A phenylalanine on a helix, flanked by serine, glutamate and glutamine, marks this site on an AsnC/Lrp ligand binding domain-containing transcription regulator from Actinomycetes. The binder is an antibody Fv, with heavy (HC) and light (LC) chains each numbered sequentially. All structures and binding outcomes here are computed, and none is backed by experiment.

Target: MIRGFYTDLDPVAVGLPLQAMIAVNLQSSARGRIRNFIQQIRRKPQVMDVYFLAGPDDFILHVAARDTEDLRSFVVENLNADADVAGTQTSLIFEHLRGAAPL

Starting Fv: VH: EVQLVQSGAEVKKPGASVKVSCKASGYRIIFSYIHWVRQAPGQGLEWIGGITPFNGKAVYRRKFQGRVTMTADTSTSTVYMELSSLRSEDTAVYYCAREHLAGLFDVWGQGTLVTVSS VL: DVQVTQSPSSLSASVGDRVTITCRSSQSLDDEDGFNSLSWYLHKPGKAPQLLIYEVSERASGVPDRFSGSGSGTDFTLTISSLQPEDFATYYCMQLDGDTPTFGQGTKVEIK

Folding the sequences together gives this model.
């Protein structure tokens, strides 16, 4: 995976101590534009990973932020303000551990 | 109304350095990338590099690697480009540009003329 | 790096003419999800560049509908359907599919 302006950095080491998973659901009318949405959102600097899901949510964003205000502003300005977004659910990550047997 | 306002024109001698500022208003710079593009007299647009203000990471065109440094001060909503070891061929108008939606530069600064003369 | 090459380098035209400018990339700009970062800019002396078209064919806000973009793969076109006096400028295509944006060399549109 080639990451232009973003490399696989430790977010805490670069002043980004908060991480979250944001479950996102799109409006039914927007589902035909889901590819464009993914391409735009995955390129936002705060977005570490995007998981496109088969379950009740359309996708999950793994994001990093400097503090809770930055995280809240990201959700409001980049997700909730988007007319194609039906809803979001944010879960803070208290700890992220890599698996011992990397694939 | 999103705006990028750049610092004023500079006249420098060969071998000197120049630092150009780009102040953003109307949005939070941590939500975008900032690029620097120049145009020398009689030439086309040339990308120099870009910075991610969110994490401070910068990427530079190979031609400028070692002579350019880009930094961001999110508290003042300002991005800087410093170009060192100036040569006469560095005479150009330098622009900052915002990549807010991926793949496009939607807002540009007014440009900063840097003149390098003996 | 992906290179983009414009044609022609310059052209002369009259008000009301249909103008076509092409941009060719050294490799396909289409990704498997249908995203294509090809964009077009207008540049006049003494002014900042102005975004006209993004994602091949989407007009930027405030851009008149006489400007249109088309293409796919390696071949892209900017069309001005009826040239106006304010359209005499230099036009650039740009790709940003990867780490390094690259501009075409520019096409100068001059009054005949």
């Amino acid at each position: 995976m080639i990451r232009g302006f973003y490399t696989d950095l430790d977010p805490v080491a670069v002043g980004l101590p908060l991480q979250a998973m944001i479950a996102v659901n799109l409006q039914s009318s927007a589902r035909g534009r889901i590819r464009n949405f993914i391409q735009q959102i995955r390129r936002k600097p705060q977005v570490m990973d995007v998981y496109f899901l088969a379950g009740p949510d359309d996708f999950i964003l793994h994001v990093a932020a400097r503090d809770t205000e930055d995280l809240r502003s990201f959700v409001v300005e980049n997700l909730n303000a988007d007319a194609d977004v039906a809803g979001t659910q944010t879960s803070l990550i208290f700890e992220h551990l890599r698996g011992a047997a990397p694939l | 109304e999103v705006q990028l306002v750049q610092s004023g024109a500079e006249v420098k001698k060969p071998g000197a350095s120049v630092k150009v500022s780009c102040k953003a208003s109307g949005y939070r710079i941590i939500f975008s990338y900032i690029h620097w593009v120049r145009q020398a007299p009689g030439q086309g647009l040339e990308w120099i590099g870009g910075i991610t203000p969110f994490n401070g990471k910068a990427v530079y065109r190979r031609k400028f690697q070692g002579r350019v440094t880009m930094t961001a001060d999110t508290s003042t909503s300002t991005v800087y480009m410093e170009l060192s070891s100036l040569r006469s061929e560095d005479t150009a108008v330098y622009y900052c540009a915002r990549e807010h939606l991926a793949g496009l530069f939607d807002v540009w600064g007014q440009g900063t003329l840097v003149t390098v003369s003996s | 790096d992906v290179q983009v090459t414009q044609s022609p380098s310059s052209l002369s035209a009259s008000v009301g003419d249909r103008v076509t400018i092409t941009c060719r990339s050294s490799q396909s700009l289409d990704d498997e999800d249908g995203f294509n970062s090809l964009s077009w800019y207008l540049h006049k002396p003494g002014k900042a560049p102005q975004l006209l078209i993004y994602e091949v064919s989407e007009r930027a806000s405030g851009v008149p509908d006489r400007f249109s973009g088309s293409g796919s793969g390696t071949d892209f076109t900017l069309t001005i359907s009826s040239l106006q006096p304010e359209d005499f400028a230099t036009y650039y295509c740009m790709q940003l599919d990867g780490d390094t944006p690259t501009f075409g060399q520019g096409t100068k549109v001059e009054i005949k």

That phenylalanine is target F74, and HC F31 starts out against it. HC F54 covers target L16 and P45, while the third HC loop and first LC loop meet the helix bearing target Q39, Q40 and R43.

Design 1, HC F31K + F54I + A102Y, is predicted to weaken binding. It removes the rings lying on target F74 and P45 and enlarges an alanine beside target R43. The model cannot place the variant reliably, so new contacts are unknown and no single swap takes the blame.

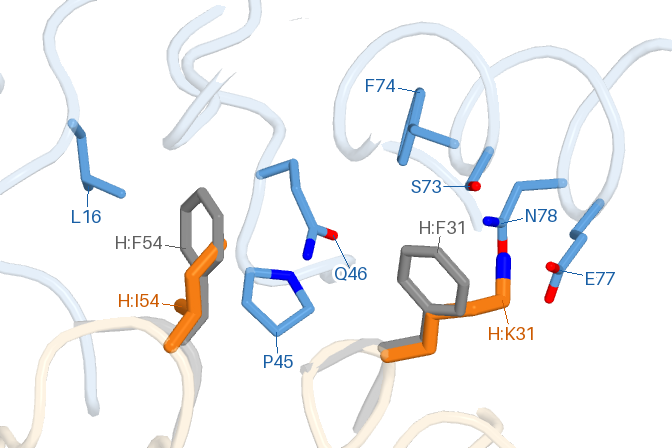
HC F31K + F54I on the earlier pose near target P45, Q46 and F74, with old side chains gray, new ones orange and target residues blue. Throughout, dashed lines are the polar contacts of just the one model drawn; the discussion ignores those that don't recur across predictions.

Design 2 tries HC I30K + Y33R + F54L and is expected to reduce affinity. Originally HC I30 touches target R66 and D70, and HC Y33 and F54 share target P45. No dependable pose emerges, though new positive charges near target R66 and R43 could be unwelcome.

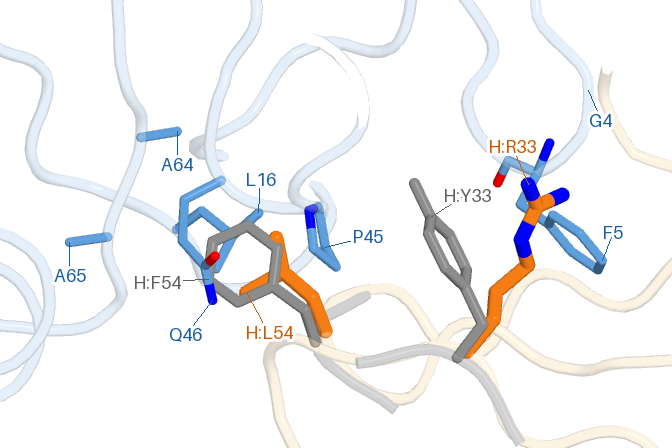
HC Y33R + F54L overlaid on the earlier pose, beside target F5, L16 and P45.

In design 3, HC F54E alone is predicted to weaken binding. The phenylalanine rests on target L16, P45, Q46 and A65. The glutamate's placement is uncertain, but a charge probably suits this largely nonpolar patch poorly.

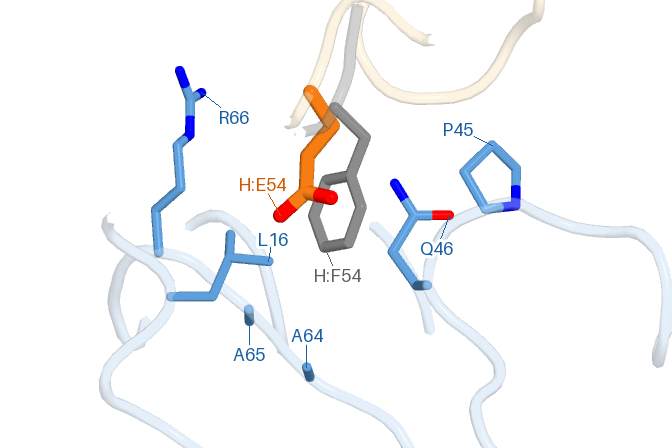
HC F54E on the earlier pose, with target L16, P45, Q46 and A65.

Design 4 makes the swap LC F35R, and reduced affinity is expected. The ring had been lying against target Q39. The arginine variant has no trustworthy pose, so repulsion from nearby target R35 and R43 is only a possibility.

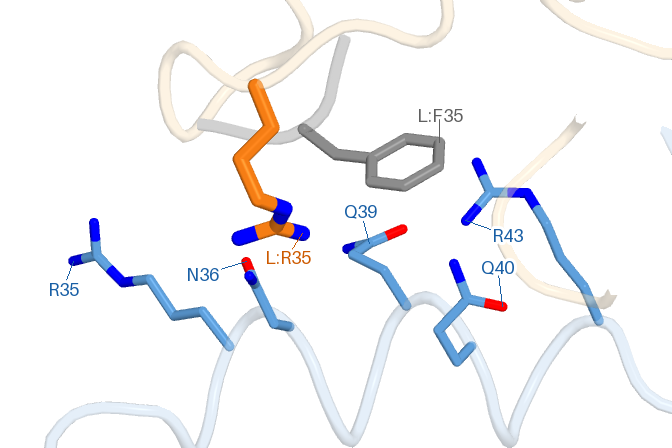
LC F35R set on the earlier pose near target R35, Q39 and R43.

Design 5, HC F31N, is predicted to strengthen binding greatly. Where phenylalanine merely leaned on target Q46, S73, F74 and E77, asparagine hydrogen-bonds to target Q46, S73, E77 and N78, including the S73 backbone. A compact amide both donates and accepts, which appears to suit this polar rim. Elsewhere HC E99 gains a salt bridge to target R43, and HC R28 trades its hydrogen bond with target S73 for one from its backbone to target E77. This becomes the running best.

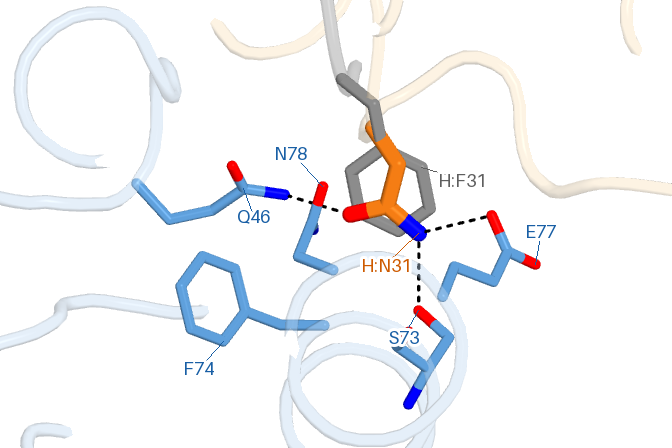
HC F31N among target Q46, S73, F74, E77 and N78.

Design 6 adds HC S32F + L101I + A102H, which is expected to enhance affinity. In a shifted pose, HC F32 lies on target E77, whereas serine only grazed target P45. HC I101 extends the leucine's contact with target Q40 to I41 and K44. HC 102 leaves target Q40 and R43 for F37, D82 and D84, hydrogen-bonding to D82. The broader coverage may outweigh losses such as HC Y33's contact with target P45. All three swaps carry forward and share the credit.

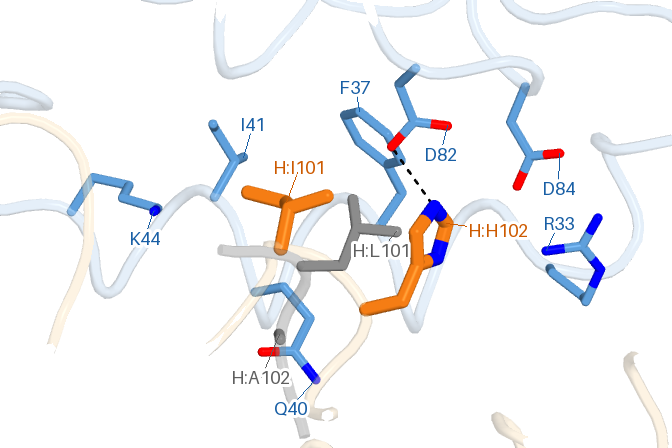
HC L101I + A102H near target F37, Q40, K44 and D82, with the old binder laid onto the new pose.

With HC N31Q + E99Y + LC E32D, design 7 is predicted to weaken binding sharply. It replaces both the hydrogen-bonding asparagine and the salt-bridge partner of target R43, while LC E32 hardly reached target R35. The HC swaps seem the likelier causes, but there is no reliable pose to check.

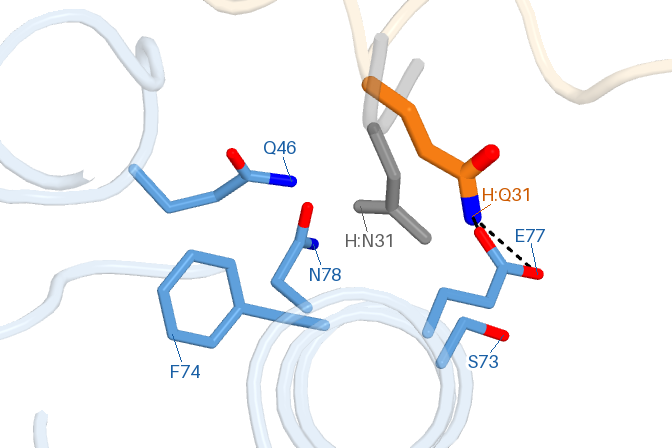
HC N31Q with target Q46, S73, E77 and N78.

Design 8 combines HC R28N + F32P + LC S37H and is expected to reduce affinity substantially. It gives up a salt bridge to target D70 and the ring on target E77, and enlarges a serine that skimmed target Q40. Proline might also distort the loop, though the new arrangement is unresolved.

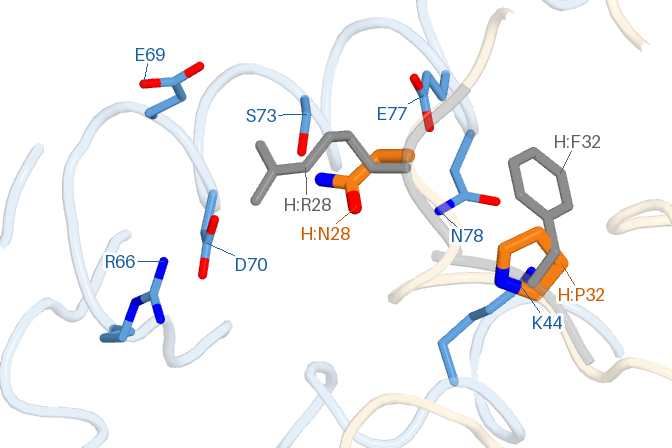
HC R28N + F32P on the earlier pose, beside target D70, S73 and E77.

For design 9, HC N31L + F54M + I101H, much weaker binding is predicted. The pose moves, and leucine sits on target S73, F74 and E77 with only its backbone bonding to target Q46. Methionine loses target L16, and histidine bonds to target K44 but loses I41. HC F32 also leaves target E77. Losing the asparagine's network plausibly matters most, although that swap is not isolated.

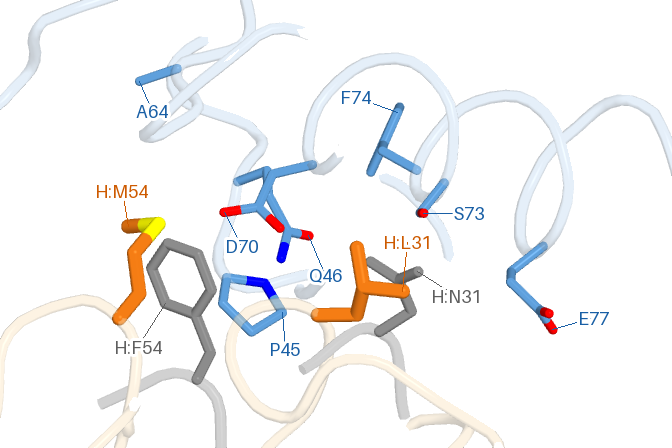
HC N31L + F54M facing target P45, Q46, S73, F74 and E77.

Design 10, HC I30N + N31H + F54W, is expected to reduce affinity markedly. The outgoing residues touch target D70, the rim around target F74 and the target L16 patch, respectively. Histidine and tryptophan may be too bulky here, but the model settles on no credible complex.

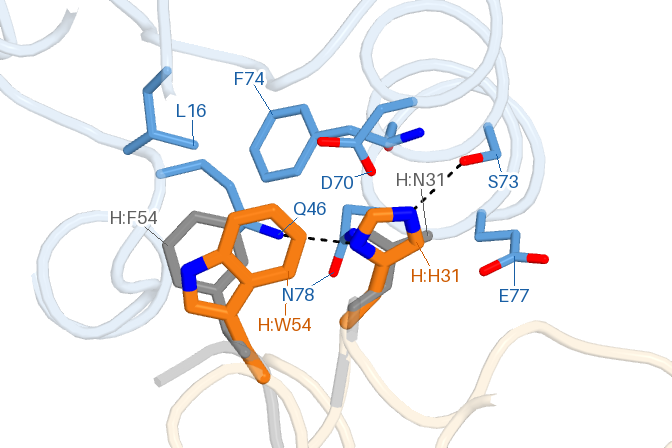
HC N31H + F54W with target L16, Q46, F74 and E77.

HC R28H + N31H + F32N, design 11, is predicted to weaken binding severely. All three original residues engage target E77, and the arginine also pairs with target D70. New contacts cannot be assigned, and the loop has presumably lost its fit to that helix.

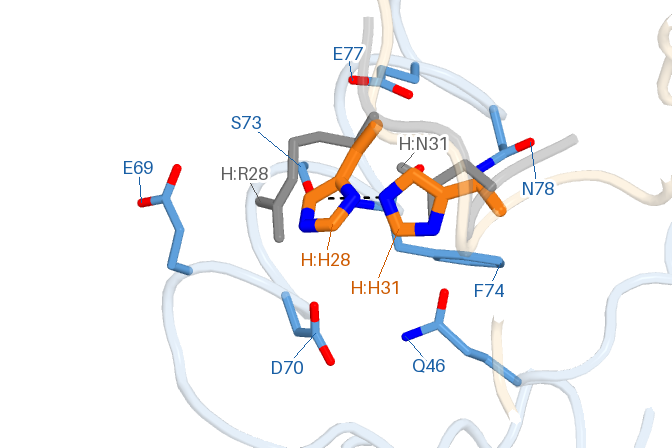
HC R28H + N31H near target D70, S73 and E77.

Design 12 brings HC Y33Q + N55Y + LC D33E and is expected to reduce affinity. Two marginal positions gain contacts, HC Y55 with target P45 and LC E33 by a hydrogen bond to target Q39. However, HC Q33 loses the tyrosine's packing and hydrogen bond with target R43, and HC N31 loses target F74 and N78. The losses apparently count for more.

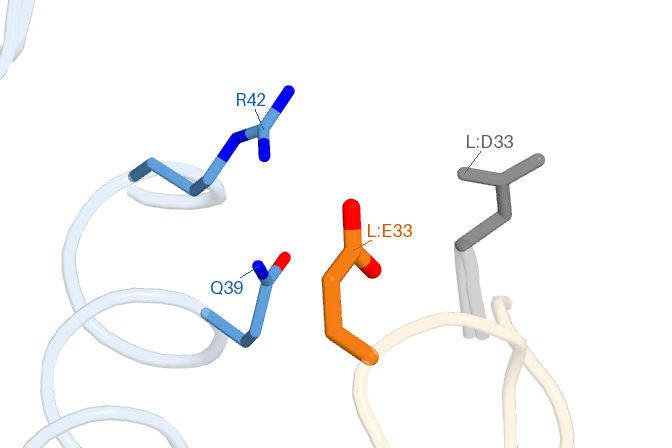
LC D33E beside target Q39 and R42, with the old binder laid onto the new pose.

Design 13, HC R28N + LC G34E + S37Y, is predicted to strengthen binding. HC N28 exchanges the salt bridge for hydrogen bonds to target D70 and S73, and removes a positive charge close to target R66. LC E34 forms a salt bridge with target R35, where glycine had no lasting contact. LC Y37 lies on target N36 and Q40 and bonds to the N36 backbone. HC R28N also appeared in design 8, so the accompanying swaps evidently matter. The trio joins the running best.

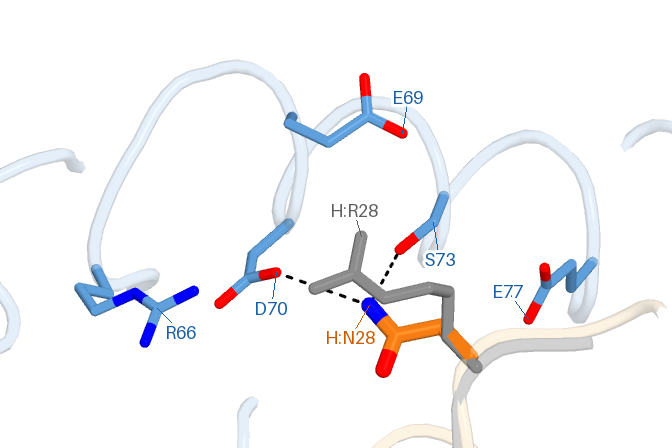
HC R28N with target R66, D70, S73 and E77.

In design 14, HC N28S + F32H + LC N36S is expected to reduce affinity. HC S28 keeps its backbone bond to target E77 but loses target D70 and S73, perhaps for lack of reach. HC H32 hydrogen-bonds to target E77 instead of resting on it, and LC 36 stays peripheral. The unchanged LC F35 also comes off target R35 and Q39.

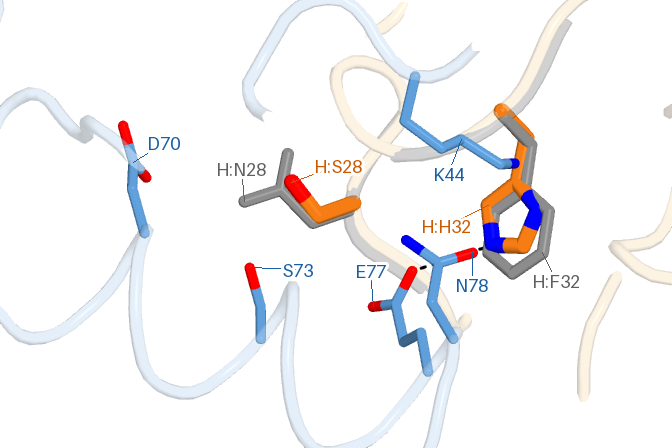
HC N28S + F32H near target D70, S73 and E77.

Design 15 applies HC H102G + LC E34D + F35Y and is predicted to weaken binding considerably. Glycine abandons target F37, D82 and D84, and the shorter aspartate no longer pairs with target R35. LC Y35 adds contact with target N36, and the HC G103 backbone bonds to target Q40, seemingly too little to compensate.

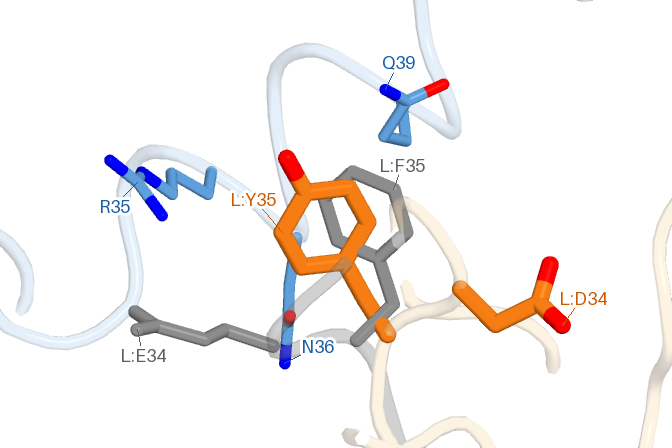
LC E34D + F35Y beside target R35, N36 and Q39.

Design 13 is the overall best, predicted to bind far more strongly than the start. It carries HC R28N + F31N + S32F + L101I + A102H and LC G34E + S37Y.

Final Fv: VH: EVQLVQSGAEVKKPGASVKVSCKASGYNIINFYIHWVRQAPGQGLEWIGGITPFNGKAVYRRKFQGRVTMTADTSTSTVYMELSSLRSEDTAVYYCAREHIHGLFDVWGQGTLVTVSS VL: DVQVTQSPSSLSASVGDRVTITCRSSQSLDDEDEFNYLSWYLHKPGKAPQLLIYEVSERASGVPDRFSGSGSGTDFTLTISSLQPEDFATYYCMQLDGDTPTFGQGTKVEIK

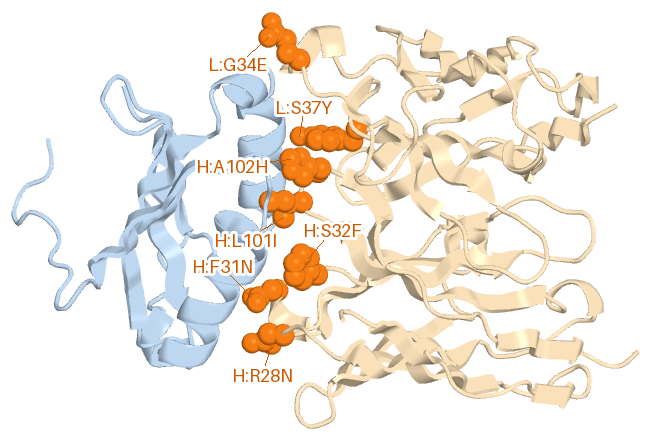
The final complex, target pale blue and binder pale orange, with side chains that differ from the start as orange spheres.

The predictions most clearly favor asparagine at HC 31, hydrogen-bonding to target Q46, S73 and E77. They also favor keeping phenylalanine at HC 54, over target L16 and P45, and at LC 35, over target Q39.

Support for the other positions comes from grouped swaps. These point to an amide at HC 28 for target D70 and S73, a nonpolar ring at HC 32 for target E77, and HC Y33 and E99 for target R43. HC I101 and H102 cover the surface around target F37, with the histidine bonding to target D82. LC 34 suits an acid long enough to reach target R35, and LC 37 a tyrosine against target N36 and Q40.

The predictions argue against glutamate at HC 54 and arginine at LC 35. Less directly, they discourage side chains larger than asparagine at HC 31 and shorter ones at HC 28, HC 102 or LC 34 than the final design carries.